# Mutating a nanobody against a TfoX N-terminal domain-containing protein

The target is a TfoX N-terminal domain-containing protein.

Target sequence: MPEMPKFTKSSAEVVERFRAALDRHAAPDLVLKPMFGYQCAWINGNMATGLFADEWWVRVSEPDRDALLALPGAHPFEPMPGRSMGRYVVLPPDVAAGTADLDAWLTKAFEFTRSMPPKVK

Starting nanobody, numbered sequentially along the chain: EVQLVESGGGLVQPGGSLRLSCAASGYTKKILSMGWYRQAPGKGREFVAAIRRDGRTIYADSVKGRFTISRDNSKNTVYLQMNSLRAEDTAVYYCAAADKLSAKGRYWGQGTQVTVSS

Predicted complex (target, then binder):
């Protein structure tokens, strides 16, 4: 029989780390709005970064996606098994647990998202 | 509620300078960040610069090195010093503030016109 995808709750630790990171990058155009119960940060109606269970994904330019995927522990964001989402990449766990490298990738994600056309719906 | 009032817009020649001011009033002690956005005719609103409560600043690539955002905490006022102005900087400039990360904590001014023309 078919099984529904399981949406595991994000740990309190990773949620706290995600919110602390958004505080470090706060600007009037950066909005925290949950998606399917997971933390997600938006700029101009476009998703920039978020959580899926304990995984922390970012949306970046294609060159930055390629650079990020070259790091050990990074992988394409696949919220449904076998269905990756284009320029969305899950950060390596050691990057997501750090500060300097995490902030560098978040900066790239926010710069890319600010360059995208706004979504109004 | 927070109210924002911009001032300092005007007409200036290319290469010139202007200083925009944004005075915040109301429940300002909870403001996390303030920033400047601009909108040219027929275009969407574009990020220019932001400043956090702790003083950290962020700039759009198109204005880095020419524009400086700063804050006077004693007056709850944020400034945008615009140097080396170009025709493409012509827009209505809006001040914005956020008092939380959710969408409902956003406040906008009425805008001030900046026109860069010969």
């Amino acid at each position: 029989m078919p099984e529904m995808p399981k949406f595991t709750k994000s740990s309190a630790e990773v949620v706290e780390r995600f919110r602390a990171a958004l505080d470090r990058h706060a600007a009037p155009d950066l909005v925290l709005k949950p998606m399917f119960g997971y933390q997600c940060a938006w700029i101009n109606g476009n998703m920039a970064t978020g959580l899926f269970a304990d995984e922390w994904w970012v949306r970046v330019s294609e060159p930055d996606r390629d650079a990020l995927l070259a790091l050990p522990g990074a992988h394409p964001f696949e919220p449904m098994p076998g269905r990756s989402m284009g320029r969305y990449v899950v950060l390596p766990p050691d990057v997501a647990a750090g500060t300097a490298d995490l902030d560098a990738w978040l900066t790239k994600a926010f710069e890319f998202t600010r360059s995208m056309p706004p979504k109004v719906k | 509620e927070v109210q924002l009032v911009e001032s300092g817009g005007g007409l200036v020649q290319p290469g010139g300078s202007l200083r925009l001011s944004c005075a915040a009033s109301g429940y300002t002690k909870k403001i996390l960040s303030m920033g400047w956005y601009r909108q040219a005719p027929g275009k969407g609103r574009e990020f220019v610069a932001a400043i956090r409560r702790d003083g950290r600043t962020i700039y759009a690539d198109s204005v880095k090195g020419r524009f400086t955002i700063s804050r006077d905490n004693s007056k709850n006022t944020v400034y945008l010093q615009m140097n080396s102005l170009r025709a493409e900087d012509t827009a209505v400039y809006y001040c914005a503030a956020a008092d939380k990360l959710s969408a409902k904590g956003r406040y906008w001014g009425q805008g001030t016109q900046v026109t860069v023309s010969s």

All structures and binding outcomes here are computed predictions, not measurements.

## A103F

With A103F, the complex is predicted to be far more loosely bound than the baseline, which is the starting nanobody. Ala103 in CDR3 only grazes the target's Val31, and with phenylalanine there the nanobody cannot be placed reliably. A nearby hydrophobic residue does not guarantee room for an aromatic ring.

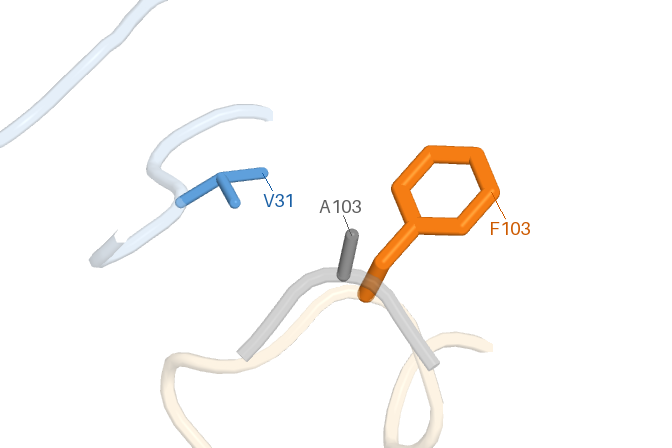
A103F beside target Val31, with the old side chain in gray, the new one in orange and the target in blue. Dashes in these pictures mark polar contacts in a single prediction; a bond that most other predictions lack is treated as absent in the text.

## G35M

The G35M substitution sharply reduces predicted affinity. Gly35 in CDR1 lies just within reach of the target's Pro28, while the methionine variant has no dependable bound structure. Glycine has no side chain, so it may be leaving space that the proline needs.

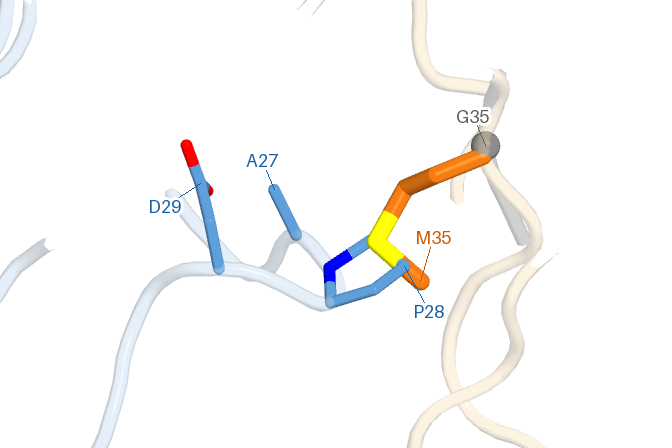
G35M overlaid on the baseline complex, with target Ala27, Pro28 and Asp29.

## G35R

For this nanobody, G35R is expected to hinder binding severely. The light contact between Gly35 and target Pro28 again gives way to an uncertain complex. Arginine could in principle pair with the target's Asp29, but its bulk probably cannot be accommodated.

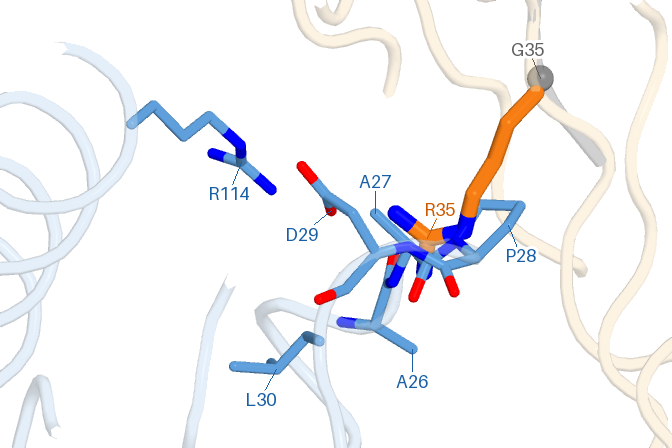
G35R overlaid on the baseline complex, with target Ala26 through Leu30 and Arg114.

## L101I

If L101I goes ahead, the baseline is predicted to be the better binder by far. Leu101 in CDR3 rests against the target's Leu22 and Leu32 and makes a backbone-to-backbone hydrogen bond with the latter. No convincing complex emerges with isoleucine. It is similarly hydrophobic but branches closer to the backbone, which may not suit the loop as it sits in this baseline.

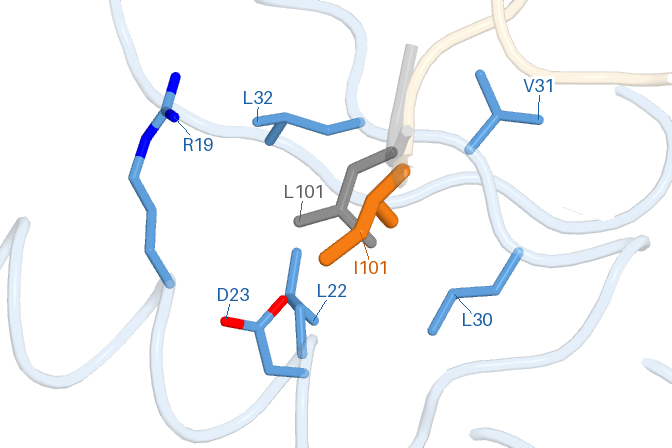
L101I with target residues including Leu22, Leu30 and Leu32.

## R106W

Relative to the baseline, R106W is likely very detrimental to binding, going by the prediction. Arg106 in CDR3 lies against target Pro28 and hydrogen-bonds to the backbone of both Pro28 and Leu30. The variant's placement is uncertain, perhaps because a rigid indole with a single donor cannot reproduce arginine's bonding.

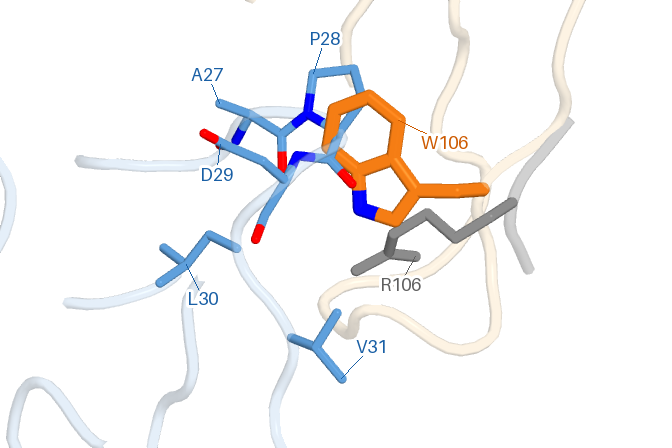
R106W superimposed on the baseline complex, with target Ala27 through Val31.

## G35Y

With G35Y, the modelled complex seems much more loosely bound. Where Gly35 just reaches target Pro28, tyrosine yields no trustworthy arrangement. An aromatic side chain fares like the flexible ones, which points to a shortage of space.

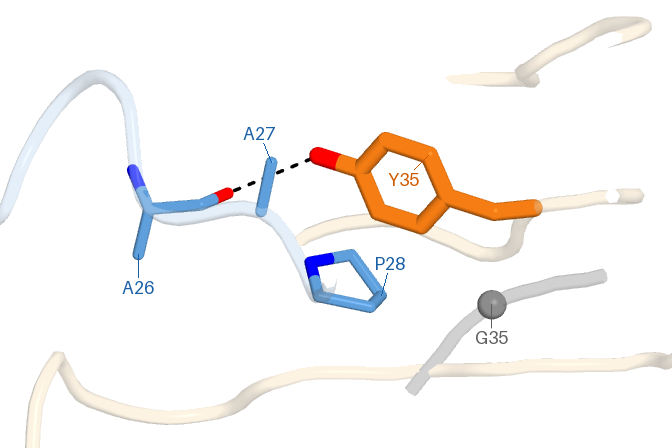
G35Y with target Ala26, Ala27 and Pro28.

## L101S

The L101S substitution greatly reduces computed affinity, and the binding mode becomes unclear. Serine has the same backbone groups for bonding to target Leu32, but it is too short and polar to cover Leu22 and Leu32 as leucine does. That suggests the nonpolar contact matters.

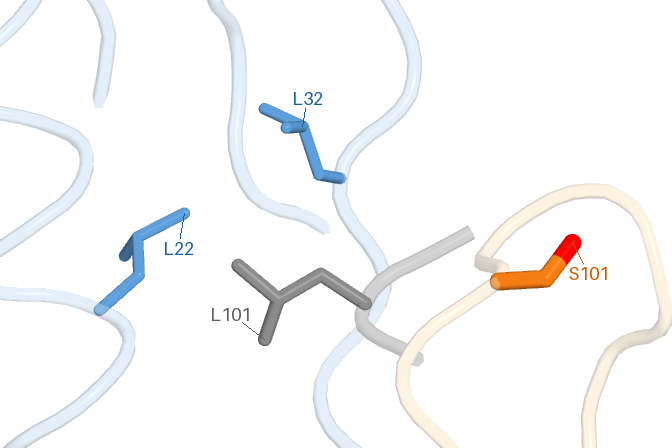
L101S overlaid on the baseline complex, with target Leu22 and Leu32.

## R56W

For this binder, R56W strongly hinders predicted binding. Arg56 in CDR2 hydrogen-bonds to the backbone of the target's Arg24, and the tryptophan variant cannot be positioned with confidence. Arginine's long, flexible reach may be what is missing.

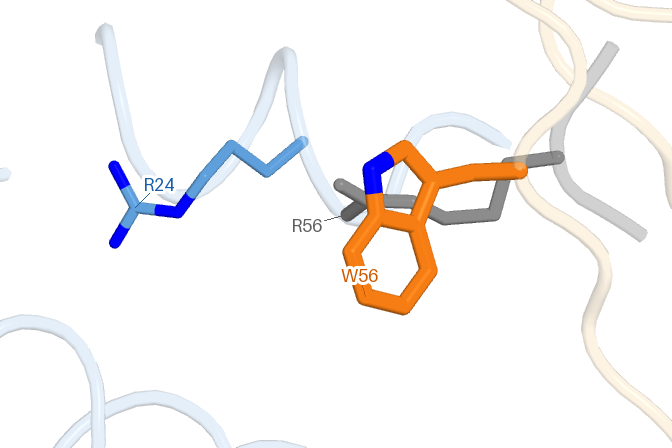
R56W beside target Arg24.

## S102Y

If S102Y goes ahead, the variant is expected to roughly match the baseline as a binder. Ser102 in CDR3 only brushes the target's Val31 and Leu32, whereas tyrosine leans on that leucine and hydrogen-bonds to target Arg19. The new contacts may merely repay the cost of immobilizing and desolvating a larger side chain. Ser102 stays.

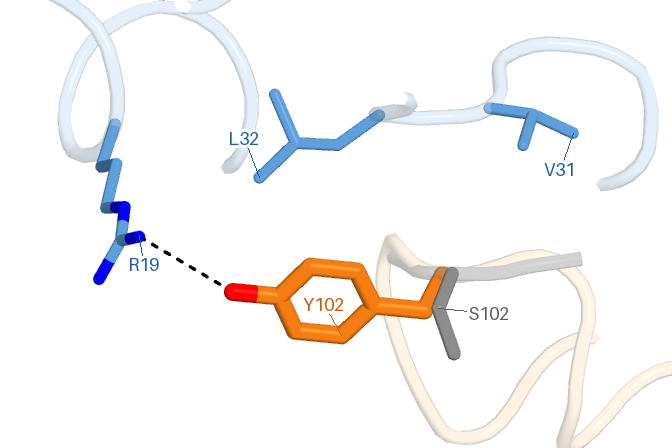
S102Y with target Arg19, Val31 and Leu32.

## R56V

R56V is predicted to be highly detrimental to binding relative to the baseline. Valine's short hydrocarbon side chain cannot replace the hydrogen bond from Arg56 to the backbone of target Arg24, and no reliable complex is found.

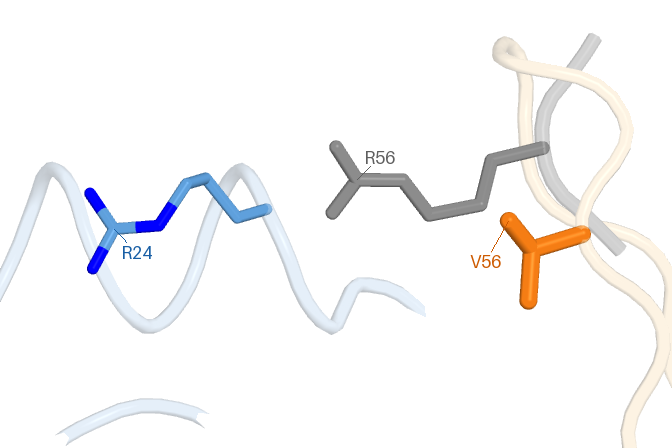
R56V beside target Arg24.

## G35S

With G35S, the complex again seems far more loosely bound in the prediction, and its geometry is unresolved. Serine is a very small addition next to target Pro28. Either there is almost no spare room, or the nanobody depends on glycine's backbone freedom at position 35.

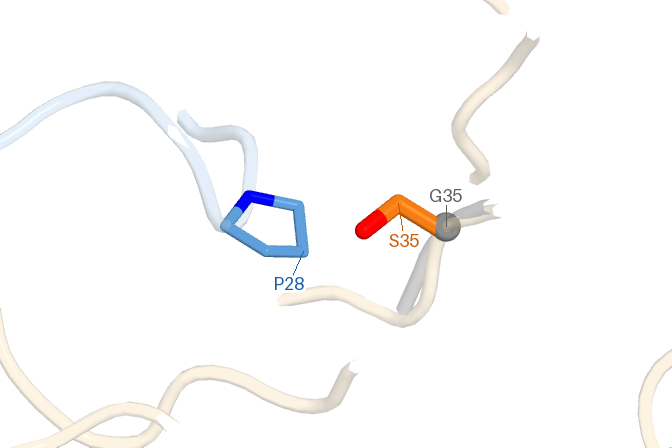
G35S superimposed on the baseline complex, with target Pro28.

## R56D

The R56D substitution reduces predicted affinity. The hydrogen bond to the backbone of target Arg24 disappears, and Asp56 finds no lasting contact in its place. All three replacements suggest a preference for a long hydrogen-bond donor, though the contacts do not explain why aspartate costs less than valine or tryptophan.

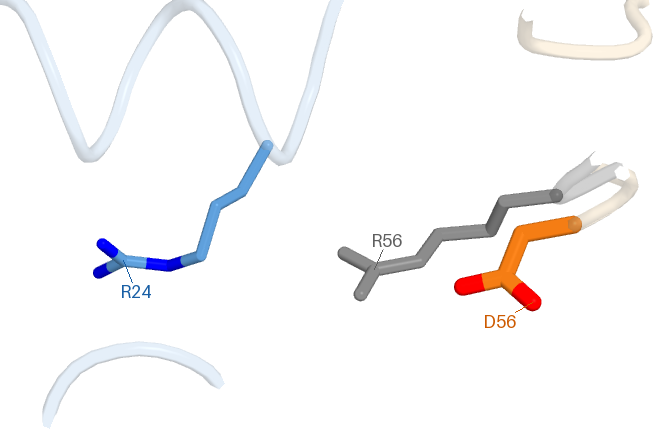
R56D beside target Arg24.

## S33Q

For this nanobody, S33Q is computed to hinder binding badly. Ser33 in CDR1 sits against the target's Ala27, and the glutamine variant has no well-defined way of binding. A long polar side chain may be a poor partner for alanine's methyl group, especially if its amide is buried without hydrogen bonds.

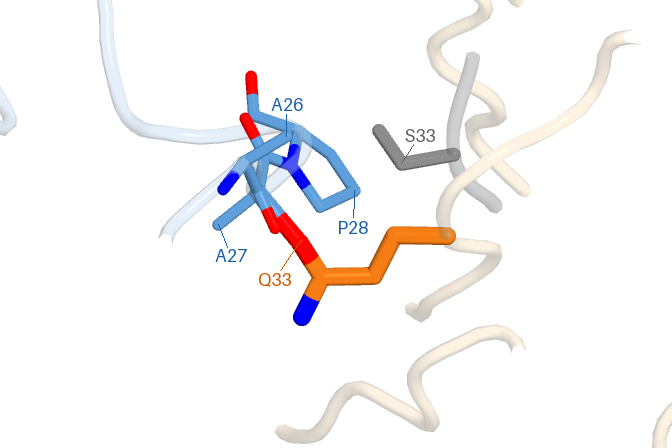
S33Q with target Ala26, Ala27 and Pro28.

## L32D

If L32D goes ahead, the baseline is predicted to be outperformed as a binder. This is the nanobody's own position 32, in CDR1, and neither leucine nor aspartate there keeps a consistent contact with the target.

The differences appear elsewhere. Nanobody Ser33 now meets target Pro28, Arg56 forms a salt bridge with target Asp23, and Ile58 settles against target His25. Meanwhile, Arg52 loses its packing against target Arg24, and Arg106 its packing against target Pro28. The effect is presumably indirect, perhaps through a shift in CDR1 that changes how the nanobody is seated. L32D is carried forward as the new baseline.

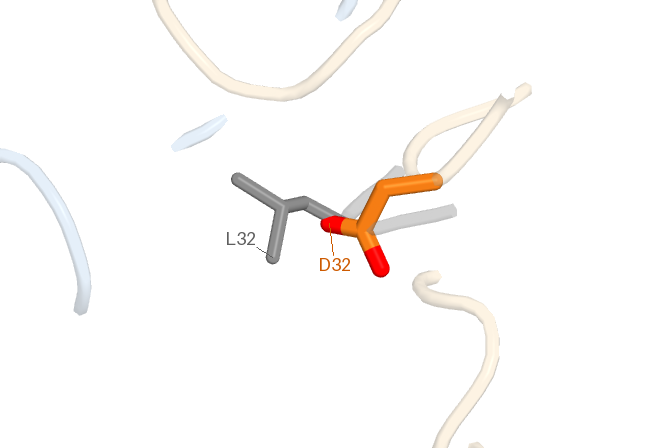
L32D in the nanobody, with no target residue near enough to be drawn.

## R52W

Relative to the new baseline, R52W is expected to be very detrimental to binding. Arg52 in CDR2 forms a salt bridge with target Asp23, hydrogen-bonds to its backbone and touches target Ala26. The tryptophan variant gives no credible complex, plausibly because a neutral ring cannot replace that charge pairing.

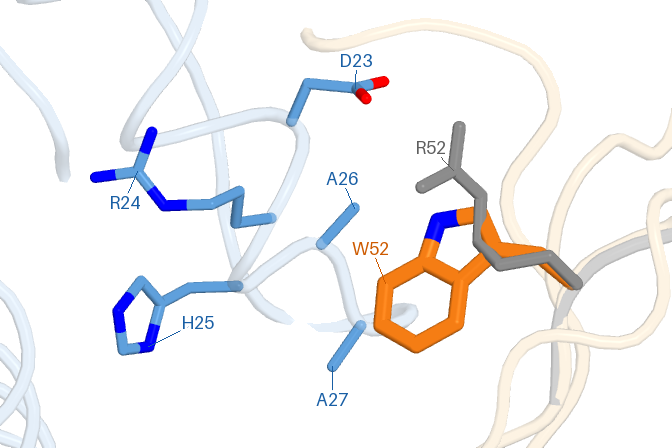
R52W overlaid on the baseline complex, with target Asp23 through Ala27.

## S33I

With S33I, the modelled complex seems more tightly bound. Ser33 contacts the target's Ala27 and Pro28, and isoleucine keeps both while extending to Ala26. This stretch has only nonpolar side chains, so a hydrocarbon is a natural partner. Comparison with glutamine suggests that added bulk here needs to be compact and nonpolar, although S33Q was tested without L32D. S33I joins L32D in the baseline.

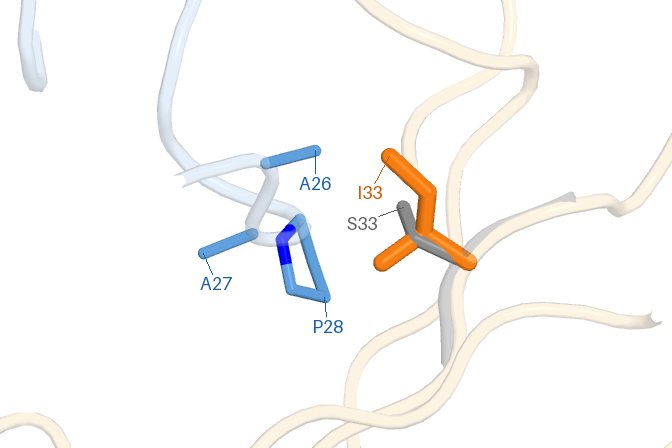
S33I with target Ala26, Ala27 and Pro28.

## A50D

The A50D substitution causes a large drop in predicted affinity. Ala50 in CDR2 nestles against target Ala27, while the aspartate variant cannot be placed with any certainty. It probably forces a larger, charged group into a close nonpolar contact. Ala50 stays.

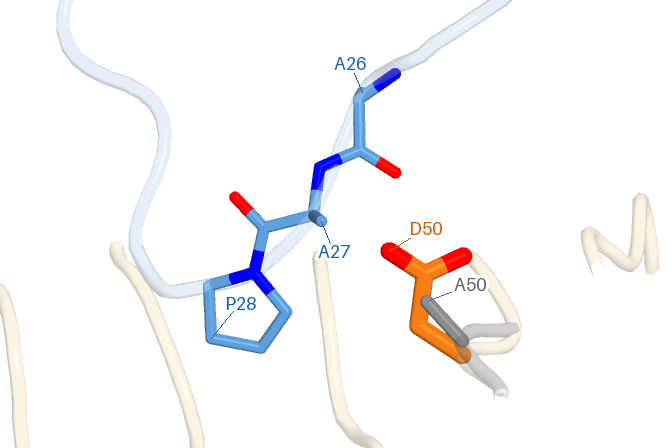
A50D superimposed on the baseline complex, with target Ala26, Ala27 and Pro28.

## K100E

For this binder, K100E is predicted to be about neutral for binding. Lys100 in CDR3 only skims target Leu30, and glutamate has no persistent target contact. The neighbouring Leu101 also stops packing against target Leu32, at no evident net cost. Charge at position 100 appears to matter little, and the baseline keeps lysine.

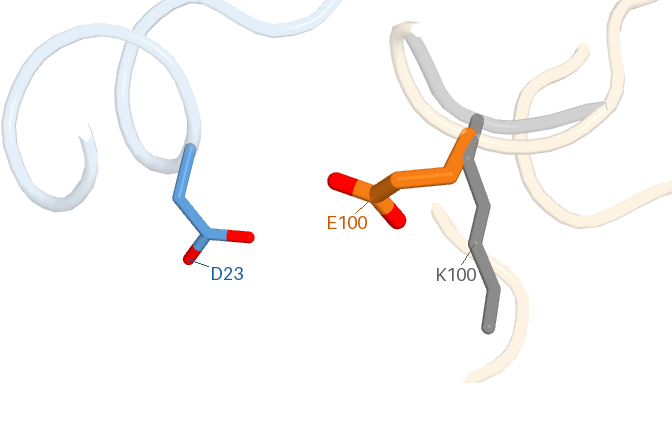
K100E with target Asp23.

## L101I on the L32D/S33I baseline

If L101I goes ahead here, the variant is expected to outperform the baseline as a binder. Leucine and isoleucine both contact the target's Leu22, Ala26, Leu30 and Leu32, and both make the backbone hydrogen bond with Leu32. Nearby, nanobody Ser102 gains packing against target Leu32, while Arg106 loses it against target Val31.

These small shifts do not clearly explain the gain. The same mutation is strongly unfavorable in the starting nanobody, so L32D, S33I or both may change the fit enough to suit isoleucine's shape. A mutation rejected in one background can be worth retesting in another. L101I is kept.

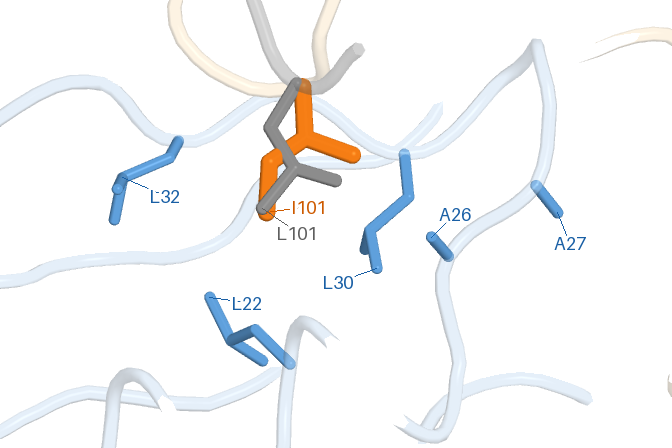
L101I with target Leu22, Ala26, Ala27, Leu30 and Leu32.

## L32D, S33I and L101I together

The best design overall carries L32D, S33I and L101I. It is predicted to bind far better than the starting nanobody, and its interface is modelled with confidence.

Final sequence: EVQLVESGGGLVQPGGSLRLSCAASGYTKKIDIMGWYRQAPGKGREFVAAIRRDGRTIYADSVKGRFTISRDNSKNTVYLQMNSLRAEDTAVYYCAAADKISAKGRYWGQGTQVTVSS

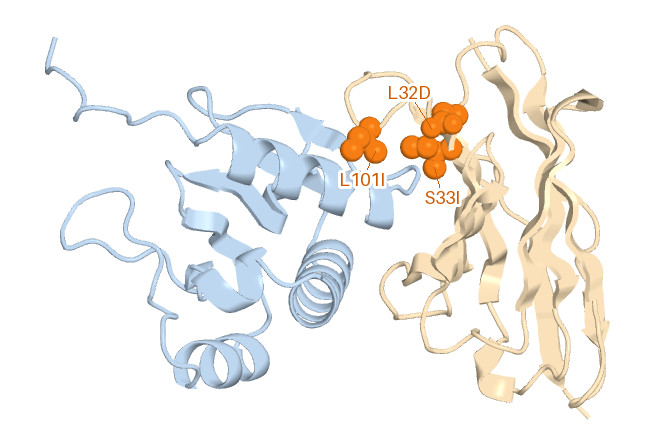
The whole final complex, with the target in pale blue, the nanobody in pale orange and the side chains changed by L32D, S33I and L101I as orange spheres.

## What this target wants from a binder

The predictions favor a close, nonpolar fit around the target's Ala26, Ala27 and Pro28 loop. The nanobody supplies it with Ile33, the small side chains of Ala50, Ala96 and Ala98, and framework Tyr37 and Phe47, while Gly35 apparently leaves room. Next to that, the target's Leu22, Leu30 and Leu32 patch favors an aliphatic residue at position 101, with isoleucine ahead of leucine once Asp32 and Ile33 are in the nanobody. Asp32 seems to help without contacting the target.

Around this core, the predictions favor long hydrogen-bond donors: Arg52 and Arg56 pair with target Asp23, and Arg106 bonds to the target backbone at Pro28 and Leu30. In the final model, Tyr37 also hydrogen-bonds to target Asp29 and Arg45 to target Asn44, while Ile58 and Trp108 lie against target His25 and Asp29, respectively. No variant tests those four nanobody positions.

The predictions argue against replacing Gly35 or the arginines at 52, 56 and 106. They also disfavor glutamine at 33, aspartate at 50, serine at 101 and phenylalanine at 103. Nanobody positions 100 and 102 look more permissive, each accepting the one mutation tried with little predicted change in binding.